Student: What is the target, and where does the binder sit on it?

Tutor: The target is SirA, the sporulation inhibitor of replication protein from Bacillaceae. A 63-residue minibinder is modelled against a mostly helical site that mixes hydrophobic, polar and charged side chains. All structures and effects on binding here are computed predictions, not measurements.

Student: The target sequence is: MRHYELYLLSDEVAASFSGKEAKLFQLFTERAKAKQSERHIYDRQVDYITKPLPKAKLHEALQKRYGLKKGNGYELRSVFNERNRCLVELGDKSIQLEALGDLSAETTVFDVLKEVDSHFFAVNVADGRFGWLQPFEKQRVL

The starting binder is: MKTFEEWKEEAKKLMKKYKEIAKEEGLGDDSDEEILKVAGLTLPLTKKMYFLIFIYKFFILNP

A model of the two together, with the target as the first chain:
């Protein structure tokens, strides 16, 4: 199972960090490793570079294509590949996404999210993967 | 809109201030990383100041 956290970056940060995505990702990896006593430093850094999620627009875009499952969560299943599933939860500052199956499972959701805003940045800390939703496939994943 | 180089210059100015504070507190021989960690843990910083600490750490100390 692949776990992504998606953040909406401010326009200034998205523009200024073009070509520096690995350092942006390093911020999220450092936050994940941080001791409890130091976590707020990283939270403040993430808060500065991100903007609030447009939850009403996100719900509208997701409901248009997928049914609301529970609260802020959506379950998405592919009619073309029954192994492909996504669970999506809209938080205040980030979108939590769990993906099963091949990589097209989350790509379908990424296509919906790109319609809302072009500055989503996705991180998969456990697998060391990161990038912009558009074009996510151009990002280097080590 | 700020350029990335403008953020680096602001981070250097902030670090100079923190080195002066550290010297006045008797901590003048601490490393840059320790000074920034102590500042982040003990001072009432704005979100921008926390971001400038990130810039200094990853783009000036460890480019």
């Amino acid at each position: 199972m692949r776990h992504y956290e998606l953040y909406l970056l401010s326009d200034e940060v998205a523009a200024s960090f073009s070509g520096k995505e690995a350092k942006l990702f390093q911020l999220f990896t450092e936050r994940a490793k941080a001791k409890q006593s130091e976590r707020h430093i990283y939270d403040r850094q993430v808060d500065y570079i991100t903007k609030p999620l447009p939850k009403a627009k996100l719900h509208e875009a997701l409901q248009k294509r997928y049914g609301l499952k529970k609260g802020n969560g959506y379950e998405l299943r592919s009619v073309f590949n029954e192994r492909n599933r996504c669970l999506v939860e809209l938080g205040d500052k980030s979108i939590q996404l769990e993906a099963l199956g091949d990589l097209s499972a989350e790509t379908t959701v990424f296509d919906v999210l790109k319609e809302v805003d072009s500055h989503f940045f996705a991180v998969n800390v456990a697998d060391g993967r990161f990038g912009w939703l558009q074009p996510f496939e151009k990002q280097r994943v080590l | 809109m700020k350029t990335f180089e403008e953020w680096k210059e602001e981070a250097k100015k902030l670090m100079k201030k923190y080195k002066e504070i550290a010297k006045e507190e008797g901590l003048g021989d601490d490393s840059d990383e320790e000074i920034l960690k102590v500042a982040g843990l003990t001072l009432p910083l704005t979100k921008k100041m926390y971001f400038l600490i990130f810039i200094y750490k990853f783009f000036i100390l460890n480019p």

How do they meet?

Tutor: The binder's third helix supplies most of the contacts, lying against target residues that include Phe17, Leu27, Gln45, Tyr48 and Ile49. Its first helix also reaches the target's Phe17, and its second meets Glu38 and Ile41.

Student: Is the replacement F51Y likely to make the binder stickier toward the target?

Tutor: No, it is predicted to be less sticky. Phe51, in the binder's third helix, rests against the target's Phe17, Tyr48 and Ile49. Tyrosine keeps those neighbours but brings a hydroxyl, which may be poorly accommodated in such hydrophobic surroundings. The binder's Lys2 also loses its backbone hydrogen bonds to the target's Glu12 and Ser16. The starting design remains the parent, the best design so far, on which the next variant is built.

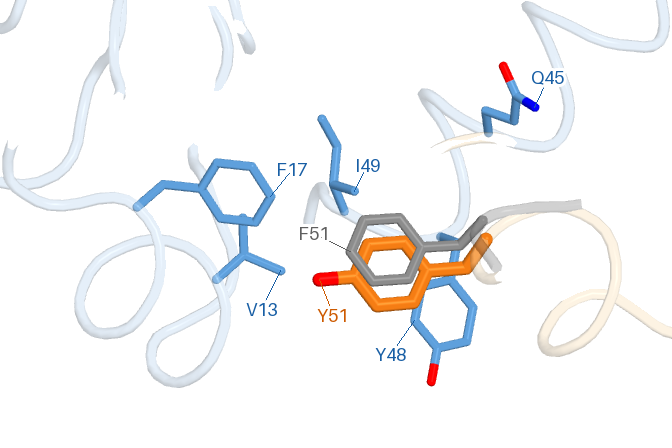
Binder replacement F51Y, with the old side chain in gray, the new one in orange, and target residues including Phe17, Tyr48 and Ile49 in blue. Each close-up shows one of several predicted models, with close polar atoms joined by dashes; some don't hold up in repeat predictions, and the text doesn't count them.

Student: True or false: with F51V, the binder no longer binds as well as the parent.

Tutor: True, it is predicted to bind far less well. This variant cannot be placed reliably on the target, so its contacts are unknown. Valine is probably too short to fill the space that the ring occupies among the target's Phe17, Tyr48 and Ile49. The parent stays.

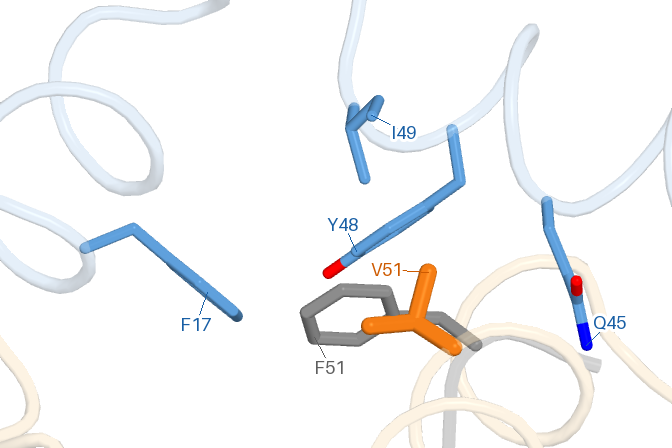
Binder replacement F51V, shown with the target's Phe17, Gln45, Tyr48 and Ile49.

Student: Is binding impaired by M49Q?

Tutor: Not at all; predicted binding is enhanced. Neither methionine nor glutamine at this third-helix position makes lasting contact with the target. Next door, the binder's Tyr50 gains a hydrogen bond to the target's Arg44, although the binder's Lys2 loses its backbone bond to the target's Ser16. The benefit is presumably indirect, perhaps a small adjustment in how the helix sits. M49Q is carried forward.

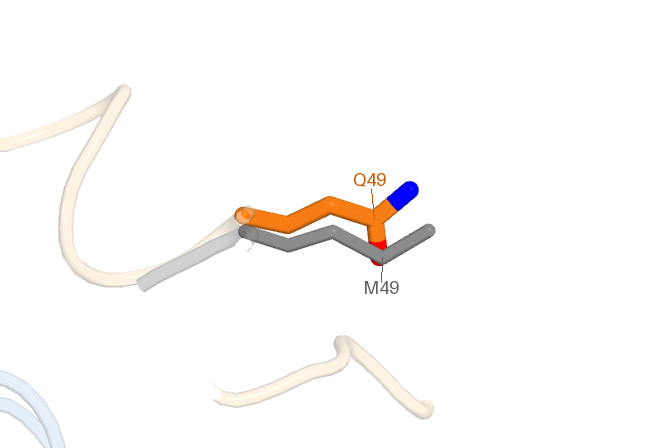
Binder replacement M49Q, with no target residue near enough to be drawn.

Student: How would binding shift if the binder took on F54W?

Tutor: It would be expected to weaken. In this parent, Phe54 of the third helix touches the target's Phe17, Leu27 and Gln45. Tryptophan keeps these and also reaches Lys23 and Leu24. Elsewhere, however, the salt bridge from the binder's Lys37 to the target's Glu38 disappears, and the binder's Trp7 changes partners. The larger ring may nudge the rest of the interface out of place, so touching more residues need not help. Phe54 stays.

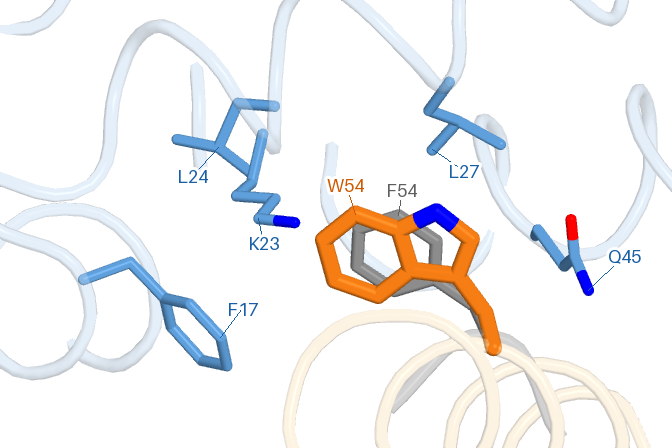
Binder replacement F54W among the target's Phe17, Lys23, Leu24, Leu27 and Gln45.

Student: With Gln49 now in the parent, does F51V strengthen the binder's hold?

Tutor: No, modelled binding gets much weaker. Val51 still touches the target's Tyr48 but no longer reaches Phe17 or Ile49, and the binder's Trp7 comes away from the target's Val13, Ser16 and Phe17. That supports the idea that position 51 needs a large side chain to span this hydrophobic patch. The replacement is dropped.

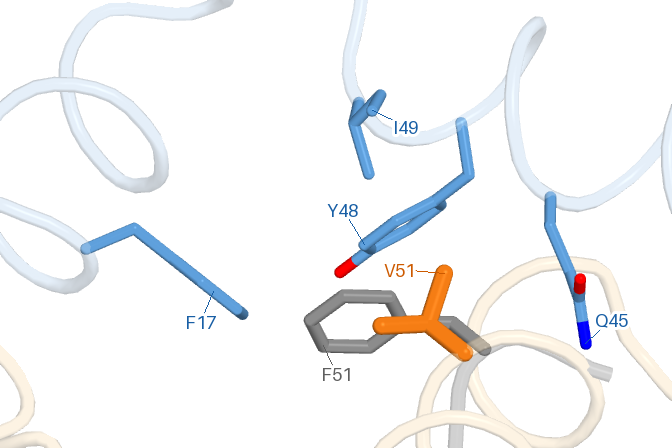
F51V in the Gln49 binder, beside the target's Phe17, Gln45, Tyr48 and Ile49.

Student: Is F58N likely to make the binder stickier?

Tutor: Yes, stickier, by prediction. Phe58, late in the binder's third helix, lies against the target's Lys23, Gln26 and Glu30. Asparagine gives up that packing but keeps the backbone hydrogen bond to Lys23. A small amide plausibly suits these polar neighbours better than an oily ring. Other contacts rearrange too, with the binder's Phe54 trading the target's Phe17 for Leu24, so the cause may not be purely local. F58N joins M49Q in the parent.

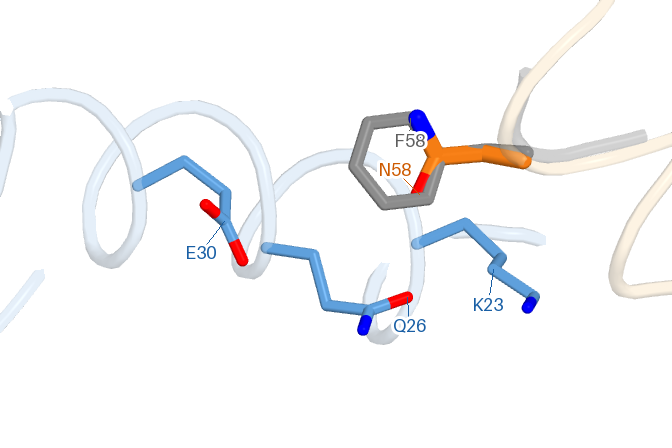
Binder replacement F58N near the target's Lys23, Gln26 and Glu30.

Student: True or false: with K13E, the binder no longer binds as well as the parent.

Tutor: False; it is predicted to bind about as well. Position 13, in the binder's first helix, has no persistent contact with the target as lysine or glutamate, which probably explains why reversing its charge matters so little. The parent keeps Lys13.

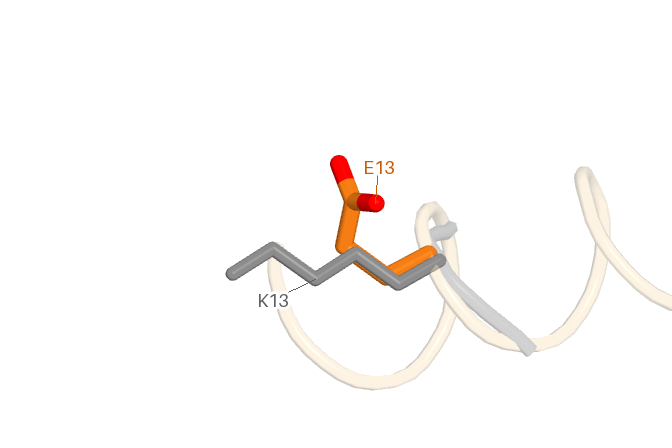
Binder replacement K13E, with no target residue within drawing distance.

Student: Is binding impaired by K48M?

Tutor: Yes, it is predicted to be impaired. Lys48, in the binder's third helix, leans on the target's Tyr48, and so does methionine. The binder's Phe54 loses touch with the target's Leu24, while its Trp7 and Asn58 gain contacts. These mixed changes don't clearly explain the decline. Lys48 is retained.

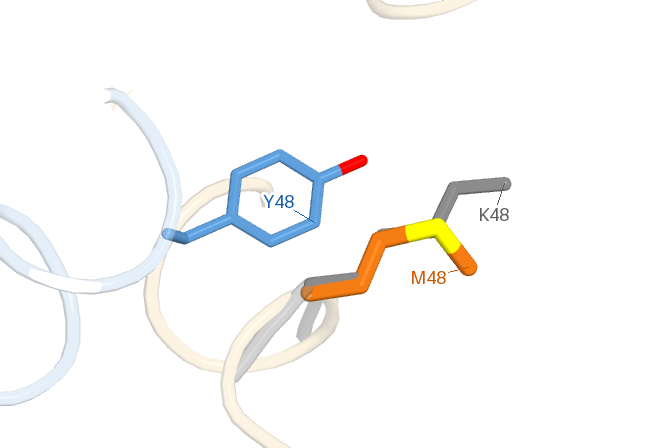
Binder replacement K48M next to the target's Tyr48.

Student: How would binding shift with I55Y?

Tutor: It would weaken sharply, according to the prediction. Ile55, in the binder's third helix, sits against the target's Phe17, as does tyrosine. The binder's Lys2 loses its backbone hydrogen bond to the target's Glu12 but stays in contact, which hardly accounts for so large a drop. A long ring with a polar tip may fit badly where a compact hydrophobic side chain sits. Ile55 stays.

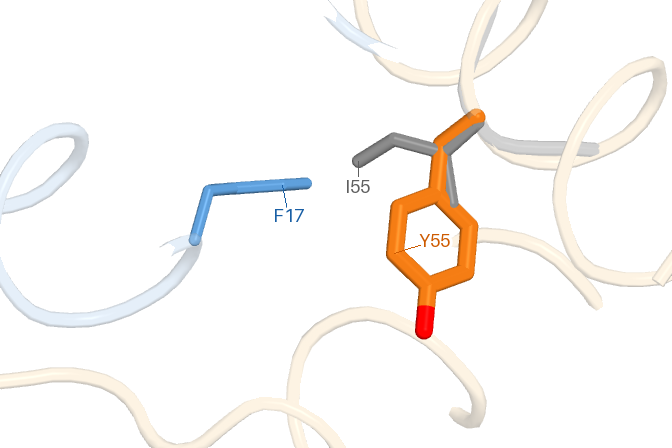
Binder replacement I55Y beside the target's Phe17.

Student: Does F4E strengthen how the binder holds onto the target?

Tutor: No, computed binding stays roughly where it was. Phe4, in the binder's first helix, covers the target's Phe17 and Lys20. Glutamate swaps that packing for a salt bridge with Lys20, and the attraction between opposite charges may offset the loss of the ring. The parent is unchanged.

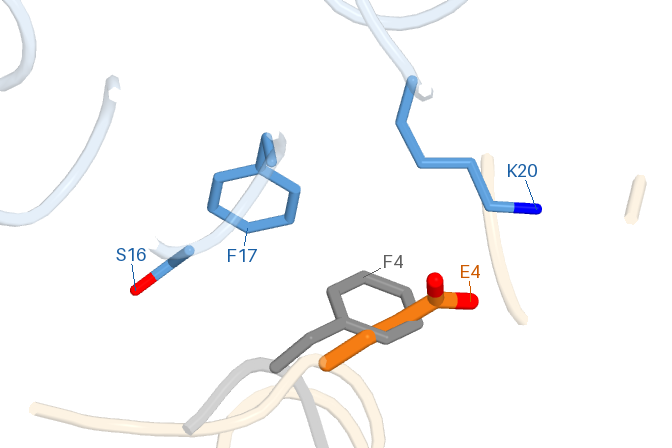
Binder replacement F4E near the target's Ser16, Phe17 and Lys20.

Student: Is F51W likely to make the binder stickier?

Tutor: Yes, it is expected to be stickier. Tryptophan keeps phenylalanine's contacts with the target's Phe17, Tyr48 and Ile49 and extends to Leu24, which the binder's Phe54 stops touching. The patch seems to reward a broad, mostly nonpolar ring. That would fit valine being too small, and it suggests that tyrosine's trouble lies in its hydroxyl more than its bulk. F51W is carried forward.

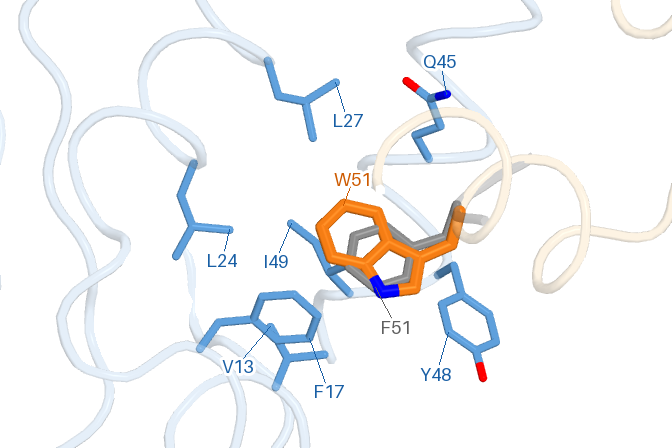
Binder replacement F51W among target residues including Phe17, Leu24, Tyr48 and Ile49.

Student: True or false: with F54G, the binder no longer binds as well as the parent.

Tutor: True, its predicted binding is far weaker. The binder's Phe54 nestles against the target's Leu27 and Gln45, whereas glycine only grazes Gln45. The binder's Trp51 also loses the target's Leu24, and new polar links from the binder's Lys57 to the target's Glu30 and Tyr42 don't compensate. Glycine probably leaves a gap and may loosen the helix. With tryptophan also disfavored, phenylalanine looks well sized here, and it stays.

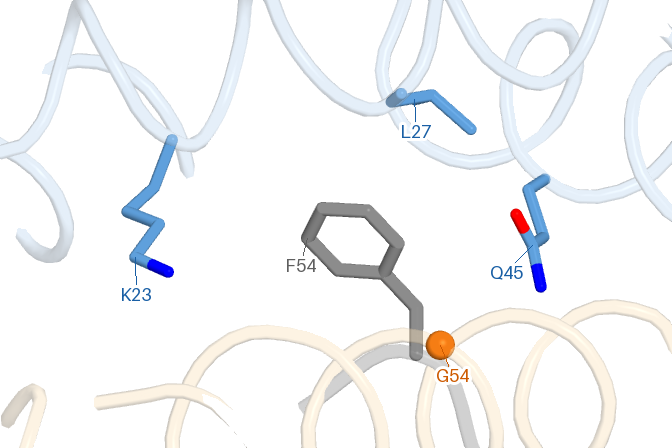
Binder replacement F54G with the target's Lys23, Leu27 and Gln45.

Student: Is binding impaired by K47R?

Tutor: No, it is preserved in the prediction. Lys47, in the binder's third helix, forms a salt bridge with the target's Asp47 and lies along Tyr48. Arginine does both too, so either long, positive side chain seems to serve. The parent keeps lysine.

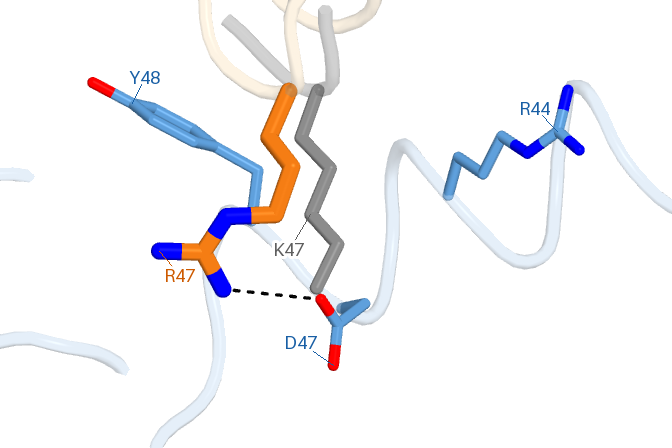
Binder replacement K47R near the target's Arg44, Asp47 and Tyr48.

Student: How would binding shift if the binder took on F4L?

Tutor: It is predicted to weaken. Leucine touches the target's Phe17 and Lys20, as phenylalanine does, but contacts move elsewhere. Among other changes, the binder's Trp51 loses the target's Leu24, and its Trp7 trades the target's Tyr48 for Val13. Leucine may match the surface less well than a flat ring while offering nothing like glutamate's salt bridge in return. It is not kept.

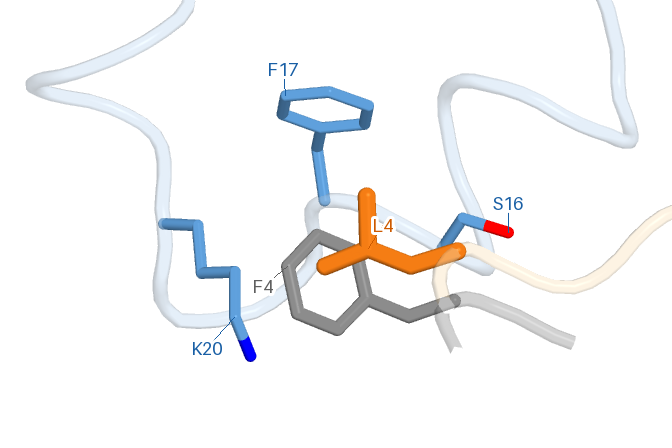
Binder replacement F4L beside the target's Ser16, Phe17 and Lys20.

Student: Does F4H strengthen the binder's hold?

Tutor: No, modelled binding stays about level. Histidine keeps the contacts with the target's Phe17 and Lys20 and adds a hydrogen bond to the backbone of Ser16. That bond may balance having a smaller, more polar ring. The parent keeps Phe4.

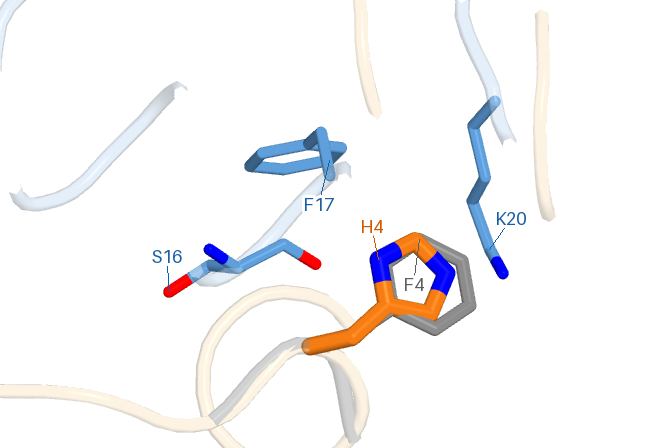
Binder replacement F4H with the target's Ser16, Phe17 and Lys20.

Student: Is F4Y likely to make the binder stickier?

Tutor: No, predicted binding is essentially unchanged. Tyrosine rests on the target's Phe17 and Lys20 just as phenylalanine does. Its hydroxyl seems tolerated here, unlike at binder position 51, perhaps because the surroundings are more polar. The parent stands.

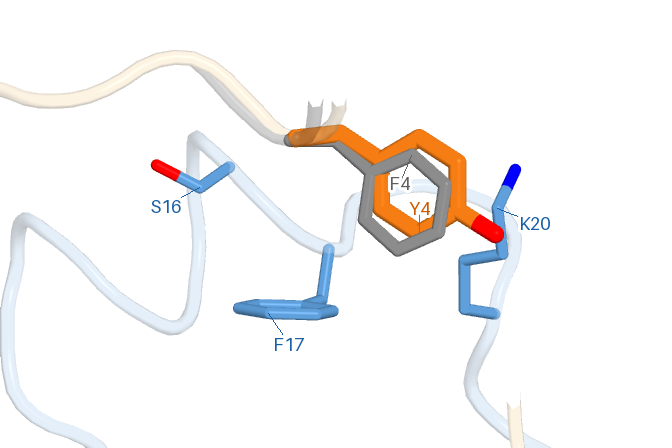
Binder replacement F4Y next to the target's Ser16, Phe17 and Lys20.

Student: Which design is best overall?

Tutor: The one carrying M49Q, F58N and F51W. It is predicted to bind far better than the starting design, and its interface is modelled with confidence.

Its sequence is: MKTFEEWKEEAKKLMKKYKEIAKEEGLGDDSDEEILKVAGLTLPLTKKQYWLIFIYKNFILNP

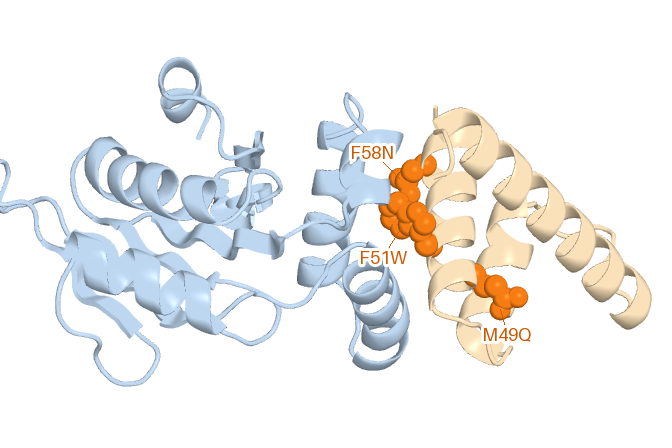
The whole final complex, with the target in pale blue, the binder in pale orange, and the binder's Gln49, Trp51 and Asn58 side chains as orange spheres.

Student: So what does this target want from a binder?

Tutor: The predictions favor a well-fitted hydrophobic face on the binder's third helix. That means tryptophan at 51 against the target's Phe17, Leu24, Tyr48 and Ile49, phenylalanine at 54 against Leu27 and Gln45, and compact isoleucine at 55 against Phe17.

Around that face they favor polar side chains: asparagine at binder position 58, by the target's Lys23 and Gln26, glutamine over methionine at 49, and lysine over methionine at 48. Either lysine or arginine at 47 can pair with the target's Asp47. Binder position 4 accepts a flat ring, or a glutamate that pairs with the target's Lys20.

Above all, the predictions argue against shrinking binder positions 51 or 54 and against tyrosine at 55. They also disfavor tyrosine at 51, tryptophan at 54 and leucine at 4.